Target, a SnoaL-like domain-containing protein from Alphaproteobacteria: MDNAERMAIARACVDTSNDHDVDRIATMLAPDVAYRSSGVGAHDGAEAILAMNQVFFADYPDVCCDPENSRSIPDDEVEFDFTITLAGASHRGVERVFVGDNGRITRVEVER

Starting binder, a 112-residue nanobody (VHH): EVQLVESGGGLVQAGGSLRLSCVASGITDGGRNIAWYRQPPGNERDWVATIVFDFELNADSVKGRFTVSRDNAKNTLYLQMNSLEPEDTATYYCWDRYSEIWGQGTLVTVSS

Predicted starting complex, target first:
Amino acid sequence: MDNAERMAIARACVDTSNDHDVDRIATMLAPDVAYRSSGVGAHDGAEAILAMNQVFFADYPDVCCDPENSRSIPDDEVEFDFTITLAGASHRGVERVFVGDNGRITRVEVER
Amino acid sequence: EVQLVESGGGLVQAGGSLRLSCVASGITDGGRNIAWYRQPPGNERDWVATIVFDFELNADSVKGRFTVSRDNAKNTLYLQMNSLEPEDTATYYCWDRYSEIWGQGTLVTVSS
């Protein structure tokens, strides 16, 4: 997979999350996807991640993540800096999105 | 064995349109992992467009001008190219991500 294609898939994931469209996010995840976040903790499997997303979007209905400086790194990884707005306050962090062979997301890591 | 055959290339005037076809055979995944790439003269192959699930993804250089679609009954991926520019001159390939097989390519020449 070309790095530009991998980055485009990762960006589509961010855009779908900013729409708070949990059903559409579900189509992008591998069944055994892993989520690791300094903010919302560890979640394993698509069902657990979608449940966490539903609670998160309900708690923060105006949440928006603004990615920048997207870069491809080894091991199917796309990394970007981001600014997230949570209840009117801005936070910065780094996110890594892992895109598997079939274009599904296999892992997400968030540091903020 | 996966085989991919591109067709529909040719000479077209700037501002014109072409529709490329990629016919796939021997595919076990219904063609879900096929992407369009292009190789400009003297350059490397670059990603052009992909369908991933219900997402159409395009490289920035062709966004708004190219549309990718799929006919599952014919195992065919299409690339509709509108508002063609001389910089779109390239050999266009389809690529199966899973098998890593390339088609033979179809040449597109855009004259000013």

The site covered a helical face of the target, including Glu5, Ala8, Ile9, Ala12, Arg24 and Met28, along with the N-terminus and the loop and strand around Asn102, Gly103 and Arg104. Numbering runs sequentially along each chain and follows no antibody scheme. All structures and binding outcomes here are predictions, with no experimental measurement behind them.

In the starting binder, framework Tyr37 hydrogen-bonded to the target's Asp2 backbone and to Glu5, while Trp47 lay across Asp2, Ala4, Glu5 and Ala8. From CDR2, Thr50 hydrogen-bonded to Glu5, Phe53 rested on Arg104, Phe55 on Arg24 and Met28, and Leu57 on Ala8 and Ile9. From CDR3, Trp95 and Arg97 touched Met1, and Arg97 formed a salt bridge with Glu5. Each candidate was made from the working design, the best so far, and compared with it.

Taken together, V52A and R97Y appeared to disfavor predicted binding. The binder's Val52 had only grazed target Ile9, while Arg97 had paired with Glu5 and touched Met1. Alanine shortened the reach of CDR2 and tyrosine removed a positive charge, but the candidate could not be placed reliably on the target, so the cause stayed open. The starting binder remained the working design.

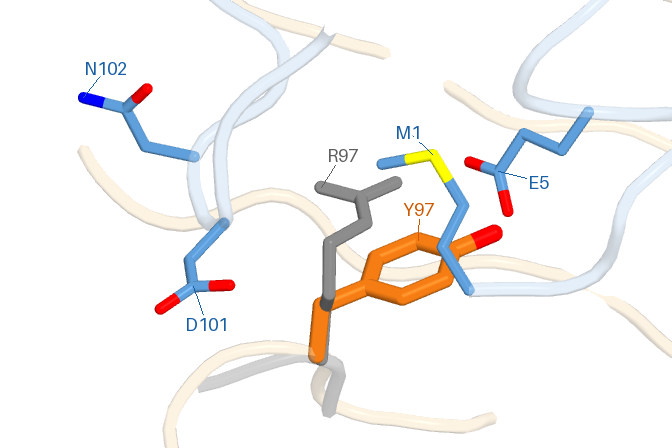
R97Y, laid onto the earlier pose, is shown near target Met1, Glu5, Asp101 and Asn102, with the old side chain gray, the new one orange and target residues blue. Only one of the repeated predictions is pictured each time, with dashes for its possible hydrogen bonds; some don't hold up in repeat predictions, and the text doesn't count them.

G31L with V52Y left the nanobody a stronger binder in the prediction. Where valine had hardly reached the target, Tyr52 packed against Ile9, Met28 and Gly103 and hydrogen-bonded to the Gly103 backbone. A ring that covers nonpolar surface and ends in a hydroxyl seemed well suited to this spot. Position 31 in CDR1 made no lasting contact as either residue, so Tyr52 was the likelier contributor, though it was not tested alone. Both changes entered the working design.

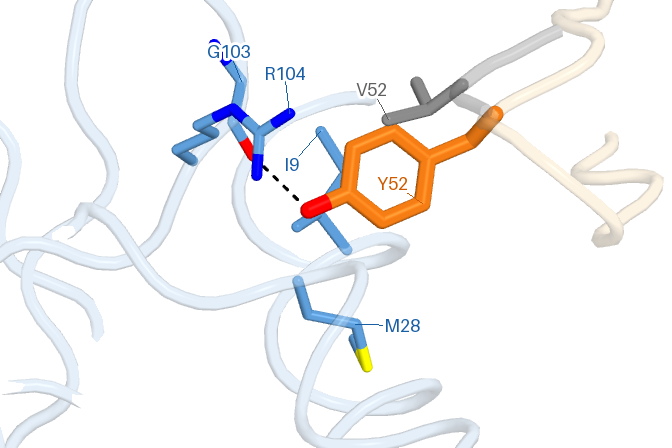
V52Y is shown with target Ile9, Met28, Gly103 and Arg104.

For R97V, the computed change in binding was essentially none. The binder's Arg97 had been touching target Met1, Asp101 and Asn102 as well as pairing with Glu5. Valine kept only Asn102, while the binder's Trp95 picked up contact with Met1. The salt bridge thus seemed dispensable, perhaps because Trp95 compensated. The change was not kept.

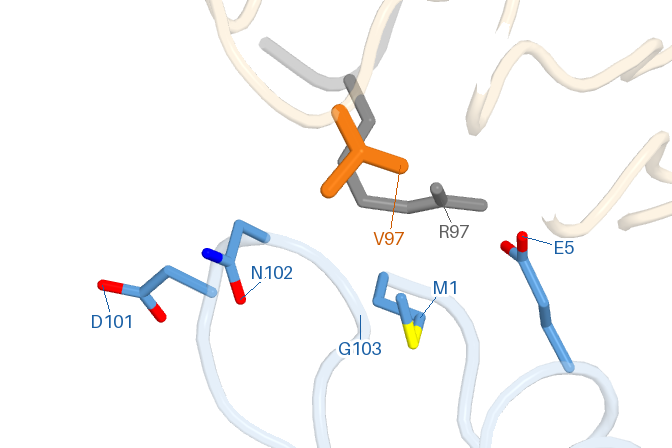
R97V is shown with target Met1, Glu5, Asp101, Asn102 and Gly103.

As a pair, L57W and R97I appeared to disfavor modelled binding strongly, and no dependable complex emerged. The binder's Leu57 had sat against Ala8 and Ile9 on the target helix, where a bulky indole might not fit. Isoleucine at 97 resembled the tolerated valine, which cast more suspicion on the tryptophan without proving it responsible. Both were dropped.

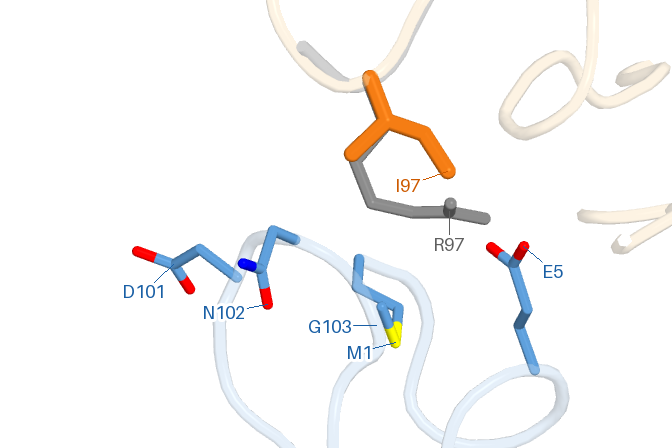
R97I, laid onto the earlier pose, is shown near target Met1, Glu5 and Asp101 to Gly103.

F55P left the nanobody a much weaker predicted binder, with no settled position on the target. The binder's Phe55 had spanned target Ala12, Arg24 and Met28. Proline removed that broad hydrophobic ring and also restricted the backbone of the CDR2 loop, and either effect could have explained the loss. Phe55 stayed.

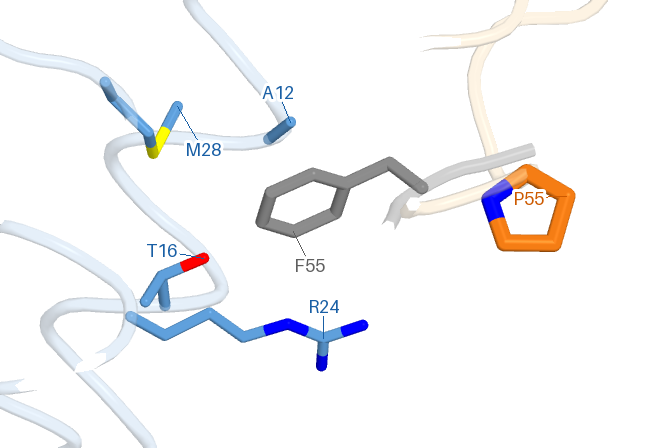
F55P, laid onto the earlier pose, is shown near target Ala12, Thr16, Arg24 and Met28.

With D54S and R97Y, predicted binding decreased. The binder's Asp54 had only brushed target Arg24, and Arg97 again gave up its pairing with Glu5. The candidate's placement was too uncertain to yield new contacts. Both candidates carrying Tyr97 had now lost ground, hinting that a ring fitted there less well than valine, but each also carried another change. This pair was set aside.

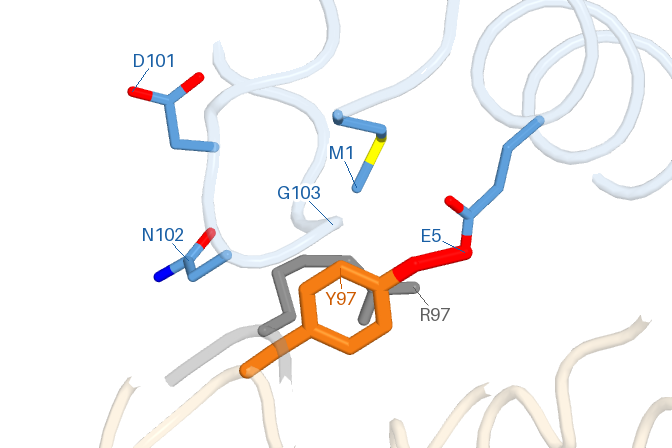
R97Y is shown with target Met1, Glu5 and Asp101 to Gly103.

In combination, N33I and F55Y appeared to disfavor computed binding. The binder's Ile33 packed on target Gly103, where asparagine had only skimmed Asn102. Tyr55 retained Ala12, Arg24 and Met28 and added hydrogen bonds to Thr16 and Arg24. Elsewhere, framework Tyr37 lost its hydrogen bond to the Asp2 backbone, although the binder's Asp46 also moved clear of that like charge. The local gains may have come with a shift of the whole binder, but the contacts did not clearly explain the decline. Neither change was retained.

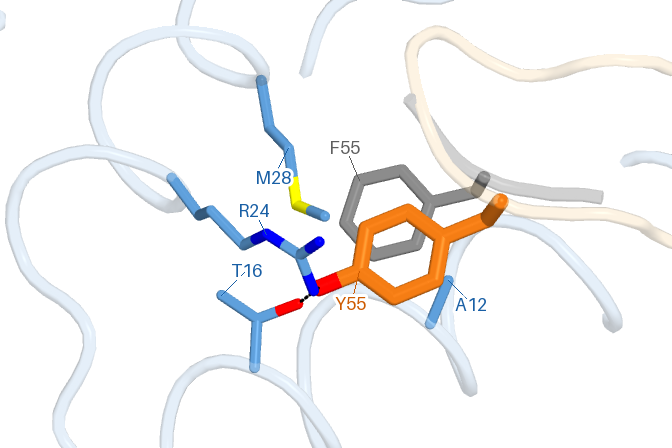
F55Y is shown with target Ala12, Thr16, Arg24 and Met28.

F55W made for a weaker binder in the model. The binder's Trp55 still lay against target Arg24 and Met28, but it touched Thr16 in place of Ala12. The larger ring apparently sat differently, trading a nonpolar contact for a more polar neighbor. Since this change stood alone, it showed that extra aromatic surface was no advantage in itself, and phenylalanine was kept.

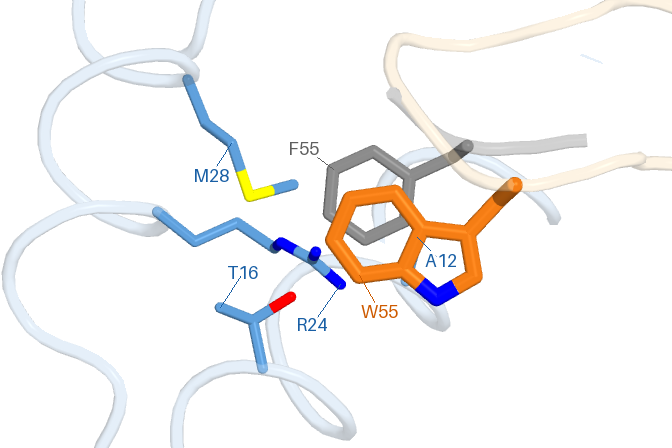
F55W is shown with target Ala12, Thr16, Arg24 and Met28.

The predicted effect of D54S with L57V was a large decrease in binding. No trustworthy arrangement of the two proteins was found. Serine removed a charge that had been only marginally near target Arg24, while the shorter, beta-branched valine may have failed to cover Ala8 and Ile9 as the binder's Leu57 had. The two effects could not be separated, and the working design stood.

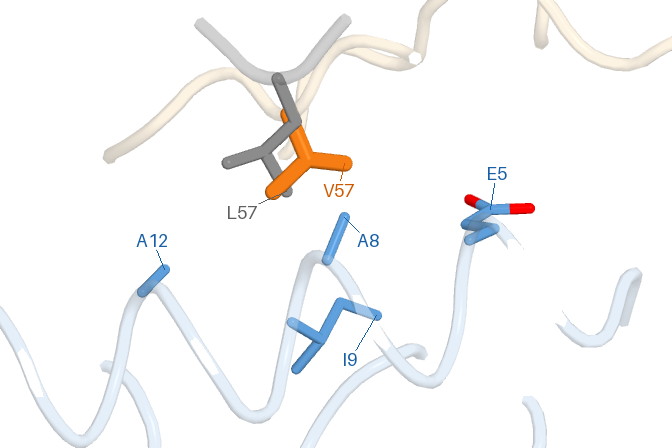
L57V is shown with target Glu5, Ala8, Ile9 and Ala12.

Taken together, Y52M and L57W appeared to weigh heavily against predicted binding, and the binding mode became uncertain. Methionine could not reproduce the hydrogen bond from the binder's Tyr52 to the target's Gly103 backbone, and tryptophan again put bulk against Ala8 and Ile9. Both original residues had packed on Ile9, so the pair probably disturbed one hydrophobic patch from two sides. It was discarded.

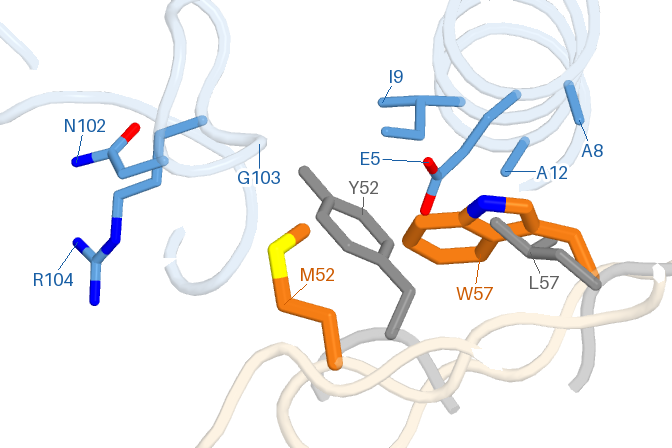
Y52M and L57W are shown with target Glu5, Ala8, Ile9, Ala12 and Asn102 to Arg104.

F53R with F55W left a weaker computed binder whose position could not be pinned down. The binder's Phe53 had rested on target Thr27 and Arg104, so arginine there risked repulsion between positive charges. Trp55 had already been unfavorable alone, however, so no separate cost could be assigned to Arg53. Neither was adopted.

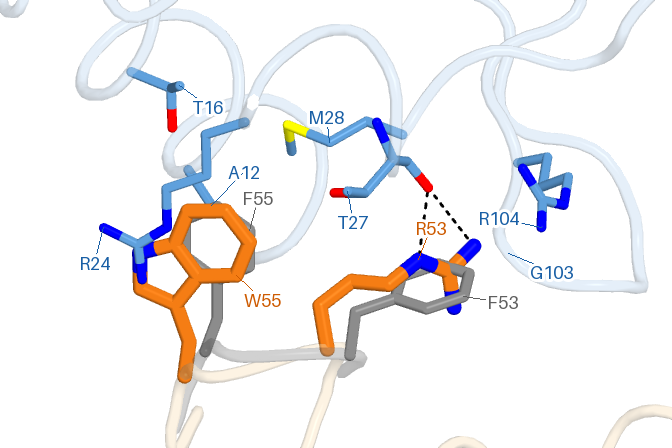
F53R and F55W are shown with target Ala12, Thr16, Arg24, Thr27, Met28, Gly103 and Arg104.

For F53L with L57Y, modelled binding fell sharply. Leucine kept binder position 53 hydrophobic beside target Thr27 and Arg104, while tyrosine brought a rigid ring and a polar hydroxyl to Ala8 and Ile9. With no credible complex to inspect, crowding at 57 was only a plausible reading. The working design was unchanged.

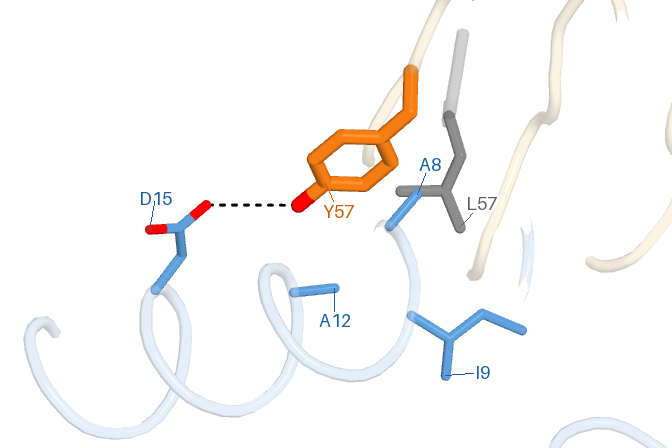
L57Y is shown with target Ala8, Ile9, Ala12 and Asp15.

Jointly, D54E and L57D appeared to be very unfavorable for predicted binding, and the candidate found no consistent placement. Glutamate merely lengthened the binder's acidic side chain near target Arg24. Aspartate at 57 put a charge on the nonpolar Ala8 and Ile9, not far from acidic Glu5, which seemed the likelier problem. Both were rejected.

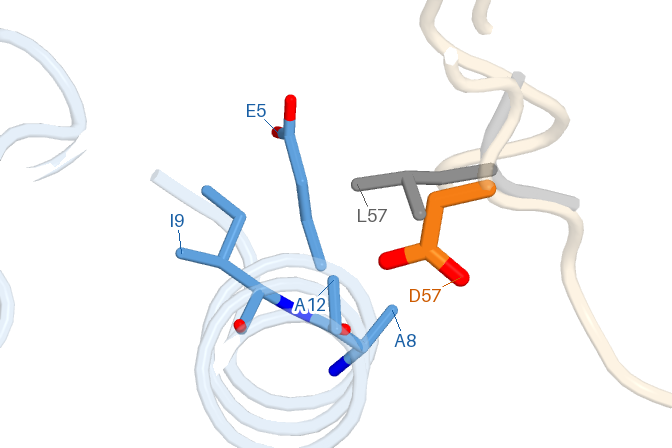
L57D, laid onto the earlier pose, is shown near target Glu5, Ala8, Ile9 and Ala12.

F53L left the nanobody about as good a binder as before in the prediction. The binder's Leu53 kept target Thr27 and exchanged Arg104 for Met28, so the position did not seem to require a ring. This also pointed to L57Y as the main liability in the earlier pairing with F53L. With no gain to carry forward, Phe53 stayed.

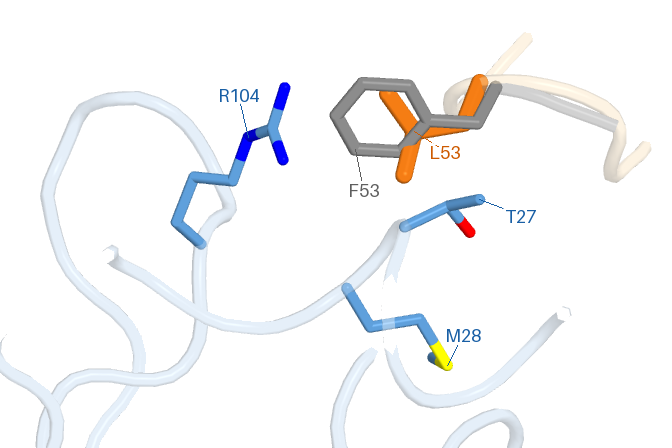
F53L is shown with target Thr27, Met28 and Arg104.

The computed effect of Y98D was a large increase in binding. Tyr98 in the binder's CDR3 had no persistent contact, whereas Asp98 formed a salt bridge with target Arg104. The binder's Asn33 also gained a hydrogen bond to the Asn102 backbone, and Trp95 packed on Met1 as Arg97 let go of Met1 and Asp101. The binder's Arg32 came close to Arg104, a like-charge approach that the new carboxylate may have softened. Giving Arg104 an acidic partner was the most direct explanation, and Y98D joined the working design.

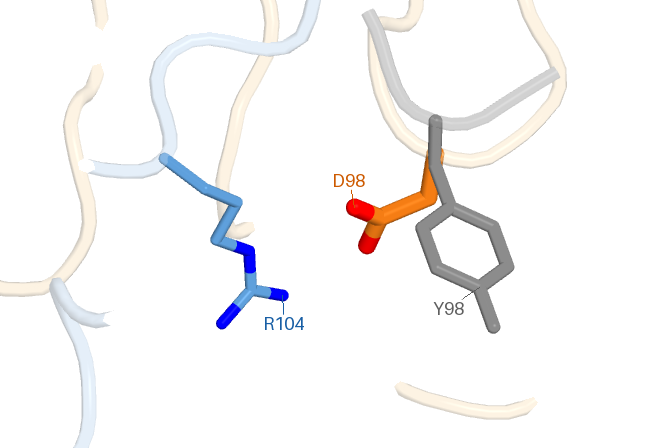
Y98D is shown with target Arg104, with the old binder laid onto the new pose.

Taken as a pair, Y52I and D54G appeared to disfavor predicted binding markedly. The binder's Ile52 still touched target Ile9 and Gly103 but lost Met28 and the backbone hydrogen bond. Asp54, by now in a salt bridge with Arg24, gave way to a glycine that hydrogen-bonded to Arg24 through its backbone. The binder's Phe53 gained Met28 and Gly103, and Arg97 regained Met1, but the bridge from Asp98 to Arg104 disappeared. The interface seemed to have rearranged at the expense of its polar anchors, and the pair was not kept.

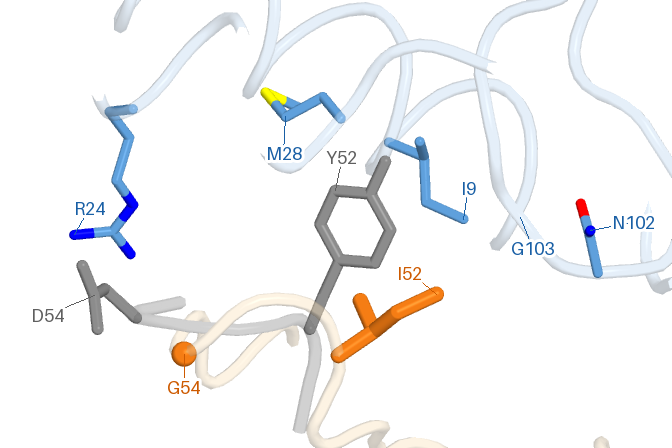
Y52I and D54G are shown with target Ile9, Arg24, Met28, Asn102 and Gly103.

F53I with L57D left a far weaker binder in the model, with no reliable docking arrangement. Isoleucine replaced the binder's ring on target Thr27 and Arg104, at a position that had tolerated the similar leucine. Aspartate again confronted Ala8 and Ile9 with a charge and was the more probable cause. The working design stayed as it was.

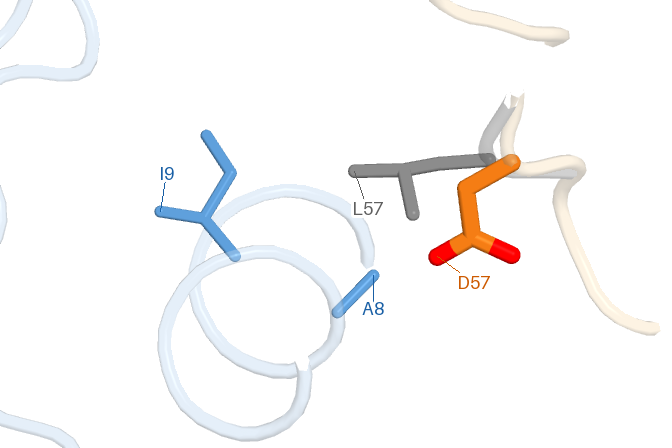
L57D, laid onto the earlier pose, is shown near target Ala8 and Ile9.

For D54G with E100D, predicted binding increased. The binder's Gly54 gave up the salt bridge to target Arg24 and made no stable contact, and position 100 made none before or after. Nearby, the binder's Phe53 gained Met28 and Phe55 gained Asp15. Glycine may have let CDR2 settle differently, though the contacts did not establish which change helped. The result also suggested that losing Tyr52 had been the main cost when D54G accompanied Y52I. Both changes were kept.

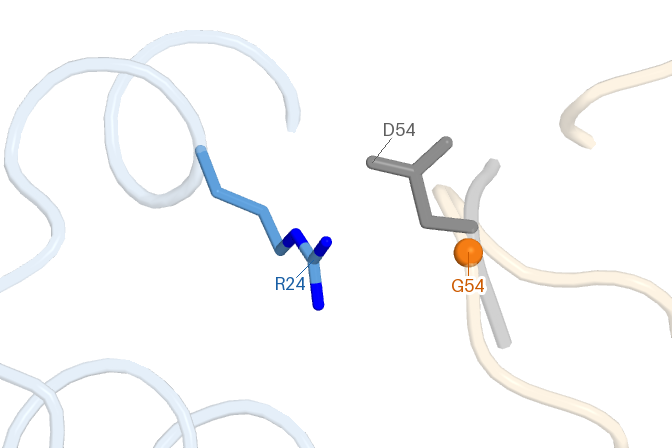
D54G is shown with target Arg24.

This candidate was the best overall, carrying G31L, V52Y, D54G, Y98D and E100D. It was predicted to bind far better than the starting nanobody, with a confidently modelled interface.

Final design: EVQLVESGGGLVQAGGSLRLSCVASGITDGLRNIAWYRQPPGNERDWVATIYFGFELNADSVKGRFTVSRDNAKNTLYLQMNSLEPEDTATYYCWDRDSDIWGQGTLVTVSS

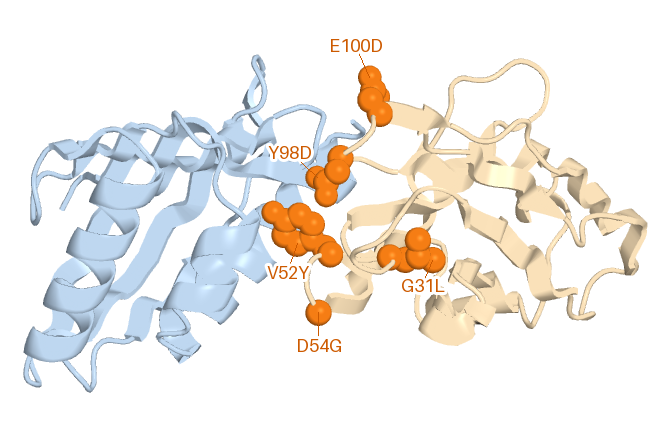
The whole final complex is shown with the target pale blue, the binder pale orange and the side chains that differ from the start as orange spheres.

For this target, the predictions favored a hydrophobic CDR2 surface flanked by polar anchors. The clearest gain came from a short acidic side chain at binder position 98, facing target Arg104. Tyrosine was favored at 52, where it covered Ile9, Ala12 and Met28 and hydrogen-bonded to the Gly103 backbone. Phenylalanine was preferred at 55, over Ala12 and Met28, and leucine at 57, over Ala8 and Ile9. The binder's Tyr37, Trp47, Thr50 and Trp95 held the target's N-terminal region and were never varied, so their importance was inferred from contacts alone.

There was more latitude at binder position 53, which accepted phenylalanine or leucine, and at 97, which accepted arginine or valine. Position 54 did not need its salt bridge, and glycine served well there alongside Tyr52 and Asp100. The predictions argued against proline or tryptophan at 55, against giving up Tyr52, and against replacing Leu57. Larger, smaller and charged residues at 57 all accompanied steep predicted losses, although each came with a second change.